# Mutating an antibody Fv against an EFTu/EF1A C-terminal domain protein

The target was the translation elongation factor EFTu/EF1A C-terminal domain-containing protein from a Flavobacteriales bacterium.

Target sequence: MSTSSEIFAQIAFLSTKNGGRSVPFGQGFSPKLVFDSSPCEYFTIFNLSDSDTLFPGDQIKLQLQIKGNPGIHLHKGASFILLEGQRTIGSGTIMDILSEQ

Starting heavy and light chains, each numbered sequentially: VH: DVQLQESGPSLVKPSQTLSLTCSVTGDSITSLDNSWIRKFPGNRLEYMGYVFIDGSTNYNPSLKSRISITRDTSKNQYYLDLNSVTTEDTATYYCANDLFEYWGQGTLVTVSA VL: DIVLTQSPATLSVTPGNSVSLSCRASQSVSINLHWYQQKSHESPRLLIKFASKSLSGIPSRFSGSGSGTDFTLSINSVETEDFGMYFCQQEYLNKITFGGGTKLEIK

Co-folded model of the target and the binder:
């Protein structure tokens, strides 16, 4: 699928102590996203500059792209988790949908 | 349609706690981010903080030591407590939600001895 | 803190003419820049979110542009109800600040 959507979300990254990543997040960070309402995994792209760094344990609002077509699961207020492999590294809630294409 | 209404005292003495209530109708506060913003004399706007859908909070670092934002989901209300006020806290206080799309009417709070 | 500098501080315009209001950020805020109108004795009204996205019910004469550090609110053919204060606001990585405002007044 060549479709993607851009969202603005609040994300809570798990701390390293609570099983999250052991290293910071930077440009090129691309976890999988799973909506609470569906088992499907979606690739993401976080819109971070080369000078932006996020840390395990952070709570933050930011933009990210979701690759593919989530259909009815993509809506304001939707909850999701972020995965690196089989590891849950965070969770979030969609605050706004900026584009769908 | 979401509507917000601020309520609370219009006059507070220095060193006291300023406590305000935002009453929300038209949607549940658990579906919204719930913010407080104030406008000083001279038209300067300042973000104070918010409580998010999951109950987590974010505060302006300049206020972090004396601000508390809480909510009561059964009343569909959220609250501002600002401790240890001074005359420099005199402002019009607004509640706002949904990424500042909806605003209350504002309530003027004067801090004076 | 990310400082938003709005210019000019006051802009006098004859109704029917077009204007542009500037907001400059002290560091990049990507597209996380929003515009508000506040008329006398009213609450702020969100006009444009994420630099260029108009809210429902906002007249088409309002438009926003820019990214990074330089942003513009354009008002084509200003109407008498458009006079008032205009504020920009950014929310980049949980850093929320407002600009000092531009007063739009009748010439």
């Amino acid at each position: 699928m060549s479709t993607s959507s851009e969202i603005f979300a609040q994300i809570a990254f798990l701390s390293t102590k609570n099983g999250g990543r052991s290293v910071p997040f930077g440009q090129g960070f691309s976890p999988k996203l799973v909506f609470d309402s569906s088992p499907c995994e979606y690739f993401t792209i976080f819109n971070l500059s080369d000078s932006d760094t996020l840390f395990p344990g952070d709570q933050i609002k930011l933009q990210l792209q979701i690759k593919g077509n989530p259909g009815i699961h993509l809506h304001k207020g939707a909850s999701f988790i972020l995965l690196e492999g089989q590891r849950t590294i965070g969770s979030g809630t969609i605050m706004d949908i900026l584009s769908e294409q | 349609d979401v509507q917000l209404q601020e309520s609370g005292p219009s006059l507070v003495k220095p060193s006291q706690t300023l406590s305000l209530t935002c009453s929300v109708t038209g949607d549940s506060i658990t579906s919204l981010d719930n913010s407080w913003i104030r406008k000083f004399p001279g038209n300067r706007l300042e973000y104070m903080g918010y409580v998010f859908i999951d109950g987590s909070t974010n505060y302006n670092p300049s206020l972090k030591s004396r601000i508390s934002i809480t909510r009561d989901t059964s009343k569909n209300q959220y609250y501002l407590d600002l401790n240890s006020v001074t005359t420099e806290d005199t402002a019009t206080y607004y509640c706002a939600n949904d990424l500042f799309e909806y605003w209350g009417q504002g309530t003027l709070v004067t801090v004076s001895a | 803190d990310i400082v938003l500098t709005q210019s000019p501080a006051t802009l006098s315009v004859t109704p029917g003419n077009s204007v542009s209001l500037s907001c400059r950020a002290s560091q990049s805020v990507s597209i996380n820049l929003h515009w508000y109108q506040q008329k006398s004795h009213e609450s702020p009204r969100l006009l444009i979110k994420f630099a260029s996205k108009s809210l429902s019910g906002i007249p088409s004469r309002f438009s926003g542009s820019g990214s990074g550090t330089d942003f513009t609110l354009s008002i084509n053919s200003v109407e008498t109800e458009d006079f008032g204060m205009y504020f920009c606001q950014q929310e980049y990585l949980n850093k929320i600040t407002f600009g000092g405002g531009t007063k739009l007044e009748i010439k």

Every structure and binding outcome described here was computed, not measured.

Variant 1. The takeaway for light Lys53Arg with light Tyr92Val was that predicted binding deteriorated sharply. In the parent, Lys53 lay against target Leu98 and hydrogen-bonded to its backbone, while Tyr92 touched and hydrogen-bonded to target Asp52. Valine has no hydroxyl to offer an aspartate, but the variant could not be placed reliably on the target, and either mutation could have been responsible.

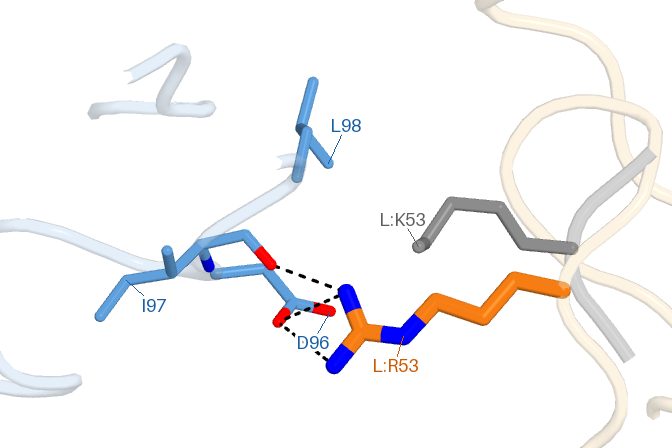
Light Lys53Arg near target Asp96, Ile97 and Leu98, with the old side chain gray, the new one orange and target residues blue. The close-ups each come from a single predicted structure, whose polar contacts are dashed; a bond that most other predictions lack is treated as absent in the text.

Variant 2. The variant carrying heavy Ser56Glu and light Phe50Tyr probably bound far worse, according to the prediction. Ser56 had hydrogen-bonded to target Gln59, and Phe50 had rested against target Phe8 and Leu98. A long charged side chain or an extra hydroxyl might have fitted poorly, but no trustworthy complex emerged to show which.

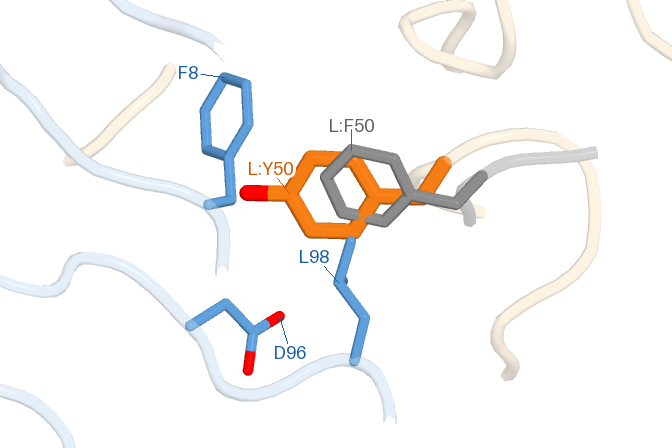
Light Phe50Tyr beside target Phe8, Asp96 and Leu98.

Variant 3. For heavy Asn58His with light Lys53Gln, the predicted effect on binding was favorable. Heavy position 58 had no consistent target contact before or after. Light Gln53 lay against target Leu98 and hydrogen-bonded to its backbone just as lysine had, so a positive charge was apparently unnecessary there. These unchanged contacts did not explain the gain, and neither mutation could be credited alone. This variant became the parent.

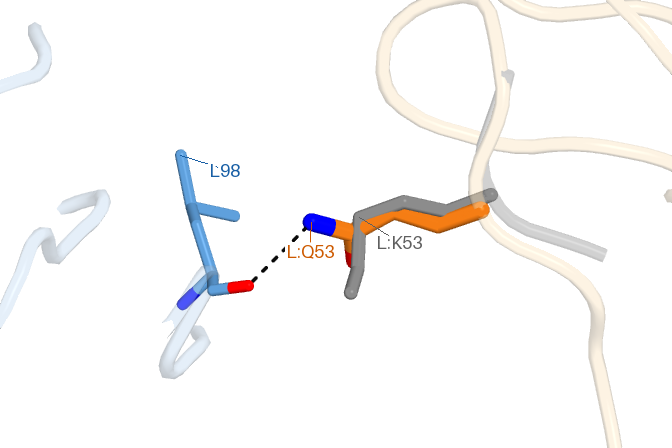
Light Lys53Gln next to target Leu98.

Variant 4. Combining heavy Asp98Leu with light Asn94Phe gave much poorer predicted binding. Asp98 in CDR-H3 had formed a salt bridge with target Lys76, and Asn94 in CDR-L3 had touched target Ile60 and hydrogen-bonded to the backbone of target Lys61. Neither hydrophobic side chain could supply those polar interactions, a plausible reason why no dependable binding mode was found.

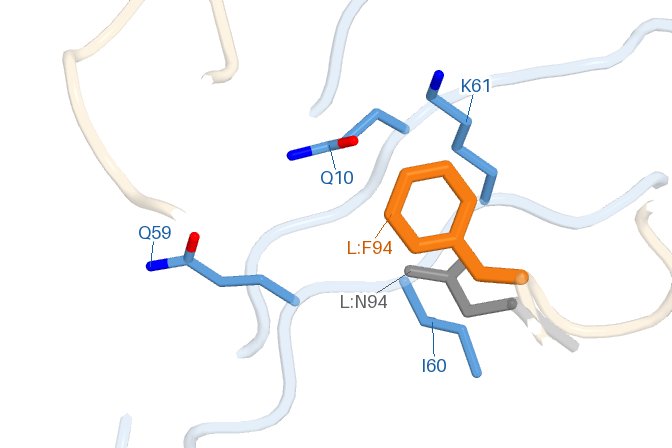
Light Asn94Phe laid onto the parent's pose, with target Gln10, Gln59, Ile60 and Lys61.

Variant 5. Under heavy Phe52Glu and heavy Ile53Val, the modelled interface became much weaker. The ring of Phe52 in CDR-H2 had covered target Gln10, Thr93 and Met95, whereas Ile53 only grazed the last two. The variant's placement was uncertain. Putting a charge against methionine seemed the likelier problem, although the mutations were not separated.

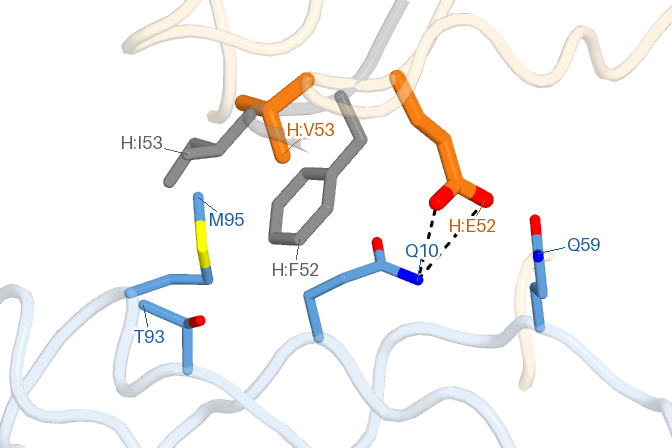
Heavy Phe52Glu and Ile53Val near target Gln10, Gln59, Thr93 and Met95.

Variant 6. Heavy Phe52Ser raised a flag for a possible large loss of predicted affinity. This mutation alone left the antibody without a reliable position on the target. Serine is far too small to span target Gln10, Thr93 and Met95, which suggested that the surface buried by the phenylalanine ring mattered.

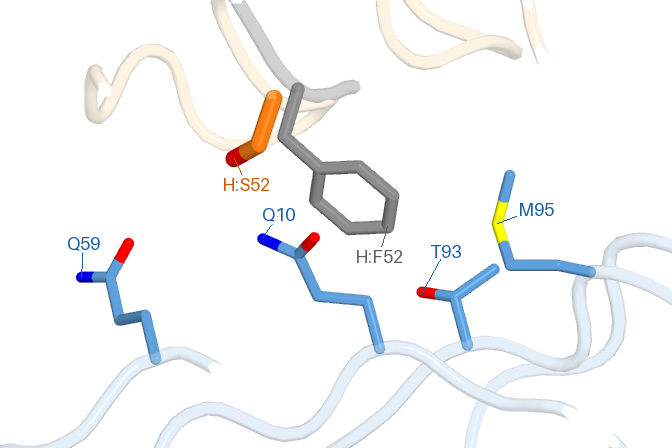
Heavy Phe52Ser overlaid on the parent's pose, with target Gln10, Gln59, Thr93 and Met95.

Variant 7. With heavy Phe52Val and heavy Ser56Asp, the takeaway was a steep decline in computed binding. Valine kept position 52 hydrophobic but lacked the ring's reach over target Gln10, Thr93 and Met95. Aspartate replaced the hydroxyl that had bonded to target Gln59 with a charge. Either might have hurt, and the new contacts could not be established.

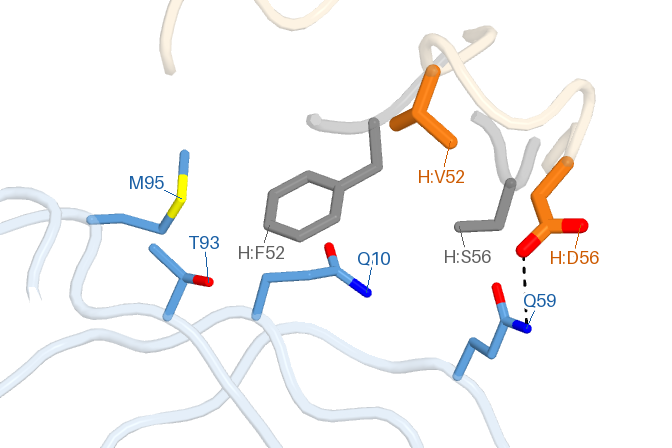
Heavy Phe52Val and Ser56Asp facing target Gln10, Gln59, Thr93 and Met95.

Variant 8. The heavy Asp98Gly variant was predicted to bind far worse. Glycine removed the carboxylate that had paired with target Lys76, and no convincing complex was obtained. Together with variant 4, this pointed to the salt bridge as an anchor, though glycine may also have loosened CDR-H3.

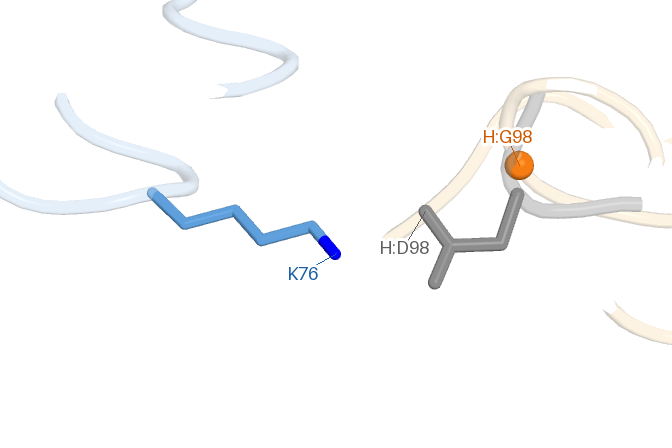
Heavy Asp98Gly opposite target Lys76.

Variant 9. Heavy Phe52Tyr with light Ser30Asp had a strongly unfavorable effect on predicted binding. Tyrosine preserved the ring that had met target Gln10, Thr93 and Met95 but added a hydroxyl. Aspartate replaced a CDR-L1 serine that had hydrogen-bonded to target Gln63. With the binding mode unresolved, the loss could not be assigned to tyrosine, since the new charge was also a candidate.

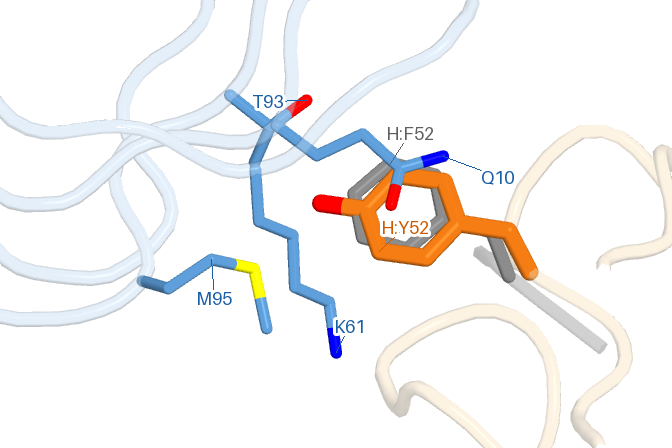
Heavy Phe52Tyr superposed on the parent's pose, with target Gln10, Lys61, Thr93 and Met95.

Variant 10. The variant with heavy Phe52Leu and light Ser30Asp showed far poorer modelled binding and could not be positioned with confidence. Leucine is hydrophobic but lacks the flat face that had covered target Gln10, Thr93 and Met95. Because Ser30Asp again altered the partner of target Gln63, it could have explained both this loss and the previous one.

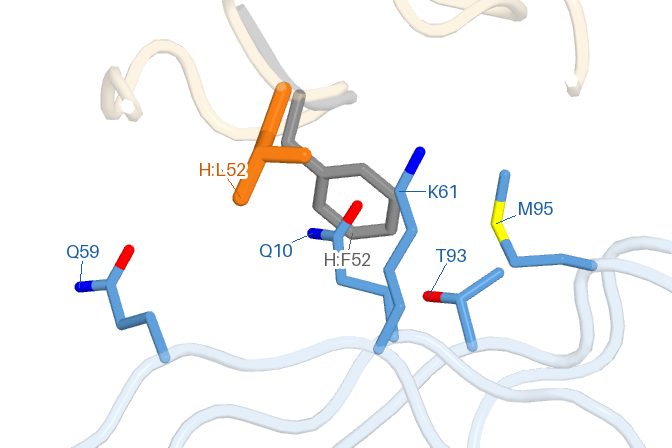
Heavy Phe52Leu among target Gln10, Gln59, Lys61, Thr93 and Met95.

Variant 11. Under heavy Phe52Val and light Phe50Leu, the predicted interface weakened greatly. In the parent, the heavy-chain ring had met target Gln10, Thr93 and Met95, and the light-chain ring target Phe8, Asp96 and Leu98. Smaller aliphatic side chains presumably filled these sites less well, but no credible arrangement was available to confirm it.

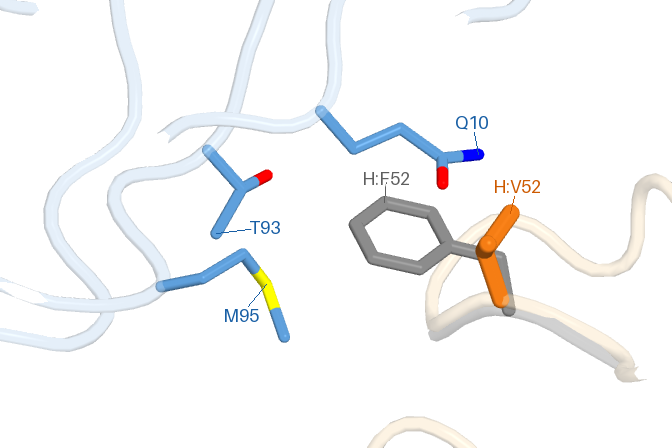
Heavy Phe52Val laid onto the parent's pose, with target Gln10, Thr93 and Met95.

Variant 12. Light Ile31Gln with light Asn32Ile was flagged as a possible gain in predicted affinity. In the parent, Ile31 only skimmed target Glu6, Gln63 and Leu98, and Asn32 made glancing contact with target Phe8 and Gln63. Afterward, Gln31 settled against Leu98 and Ile32 against Phe8. Glutamine's reach and isoleucine's hydrophobic fit to an aromatic ring may both have helped, though neither was tested alone. The pair was carried into the new parent.

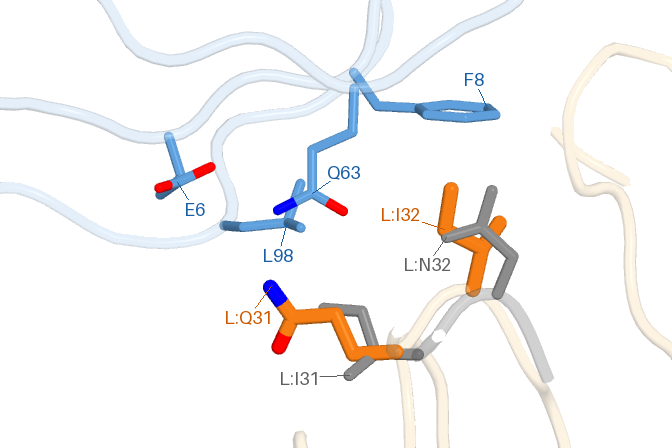
Light Ile31Gln and Asn32Ile near target Glu6, Phe8, Gln63 and Leu98.

Variant 13. The takeaway for light Glu91Asp was that computed binding improved. Glu91 had touched target Phe8, but its salt bridge with target Lys61, present in the starting design, was absent in the parent. The shorter aspartate kept the Phe8 contact and restored that bridge, and light Asn94 gained packing and another hydrogen bond with Lys61. In exchange, heavy Asp33 lost its salt bridge to this lysine and heavy Tyr50 lost its packing there. The light chain apparently offered the lysine a better arrangement, and this variant became the parent.

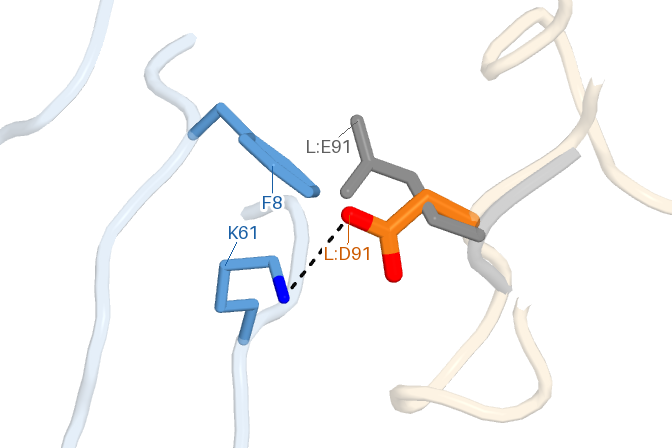
Light Glu91Asp with target Phe8 and Lys61.

Variant 14. The light Phe50Met variant probably bound much worse, as modelled. Phenylalanine had spanned target Phe8, Asp96 and Leu98, but methionine retained only Leu98. Light Gln31 also lost contact with target Leu98, and light Leu93 with target Ile60. A flexible side chain seemed a poor substitute for a rigid ring that may have steadied the surrounding interface.

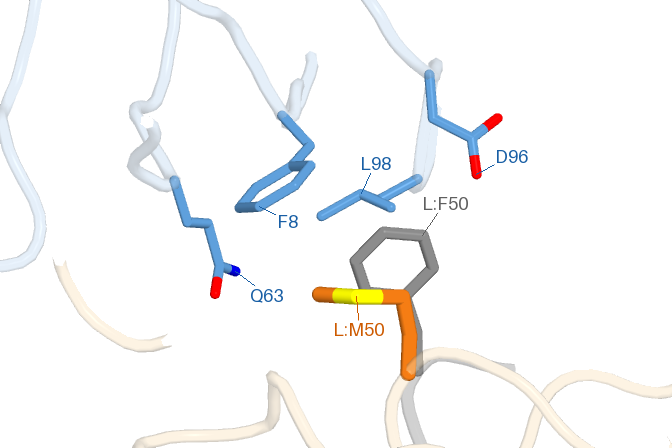
Light Phe50Met beside target Phe8, Gln63, Asp96 and Leu98.

Variant 15. For heavy Phe52Leu with heavy Ser56Thr, the predicted effect was highly unfavorable. Thr56 kept serine's hydrogen bond to target Gln59 and added packing against it. Leu52 still reached target Gln10 but gave up target Thr93 and Met95, and heavy Tyr50 no longer packed against Gln10. The lost coverage made leucine the likelier cause, consistent with variant 6, although threonine was not ruled out.

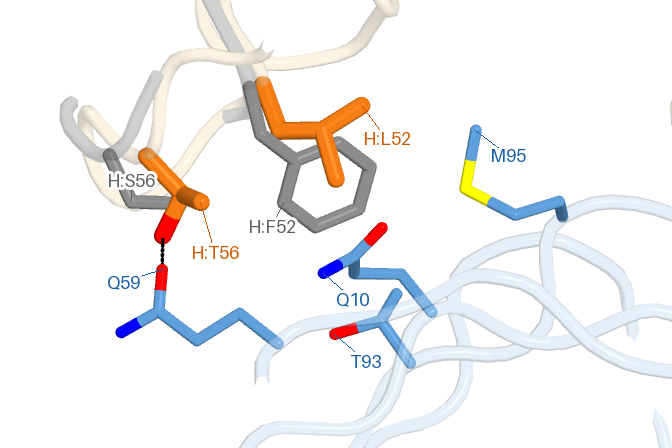
Heavy Phe52Leu and Ser56Thr near target Gln10, Gln59, Thr93 and Met95.

Variant 16. Light Asn94Phe on its own showed much poorer predicted binding. Phenylalanine still touched target Ile60 and Lys61 but could not reproduce asparagine's hydrogen bonds to the lysine's backbone and side chain. Heavy Tyr50 lost its hold on target Gln10, and heavy Phe52 exchanged contact with target Thr93 for Gln59. The bulky ring appeared to cost polar bonds and disturb the neighboring heavy chain.

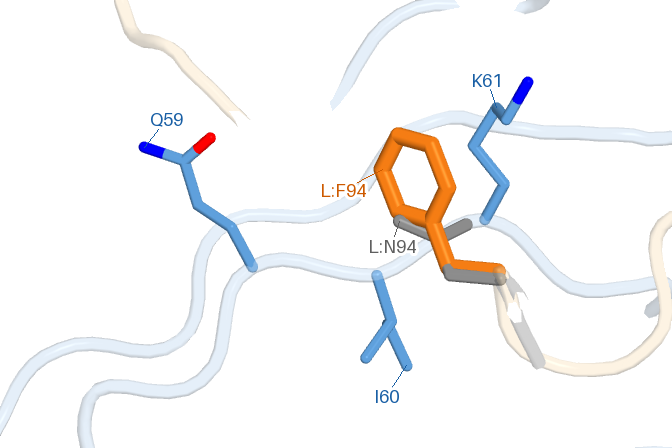
Light Asn94Phe against target Gln59, Ile60 and Lys61.

The best design overall was variant 13, which carried heavy Asn58His and light Ile31Gln, Asn32Ile, Lys53Gln and Glu91Asp. It was predicted to bind far better than the starting antibody, with a confidently modelled interface.

Final sequences: VH: DVQLQESGPSLVKPSQTLSLTCSVTGDSITSLDNSWIRKFPGNRLEYMGYVFIDGSTHYNPSLKSRISITRDTSKNQYYLDLNSVTTEDTATYYCANDLFEYWGQGTLVTVSA VL: DIVLTQSPATLSVTPGNSVSLSCRASQSVSQILHWYQQKSHESPRLLIKFASQSLSGIPSRFSGSGSGTDFTLSINSVETEDFGMYFCQQDYLNKITFGGGTKLEIK

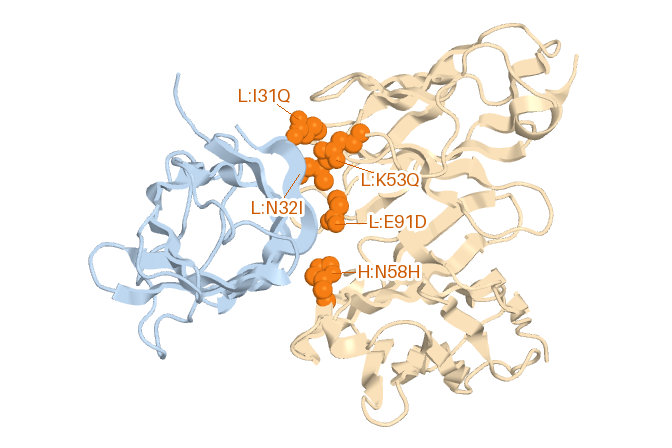
The final complex, with the target pale blue, the antibody pale orange and side chains that differ from the start as orange spheres.

The predictions favored phenylalanine at heavy 52, over target Gln10, Thr93 and Met95, and at light 50, over target Phe8, Asp96 and Leu98. Heavy Leu99 added hydrophobic contact with target Phe8 and Met95. The pairing of light Gln31 and Ile32 was also favored, and neutral Gln53 sufficed in the light chain for the backbone of target Leu98.

Among polar contacts, the predictions favored aspartate at heavy 98 for target Lys76, and aspartate at light 91 with asparagine at light 94 for target Lys61. Heavy Tyr50 and Ser56 and light Ser30 and Tyr92 supplied hydrogen bonds, while light Lys49 paired with target Asp96, though none was mutated alone. The predictions argued most clearly against shrinking either phenylalanine, removing the charge at heavy 98 or placing a bulky hydrophobic residue at light 94. Acidic residues at heavy 56 and light 30 also looked best avoided, with the caution that they were only tried alongside other mutations.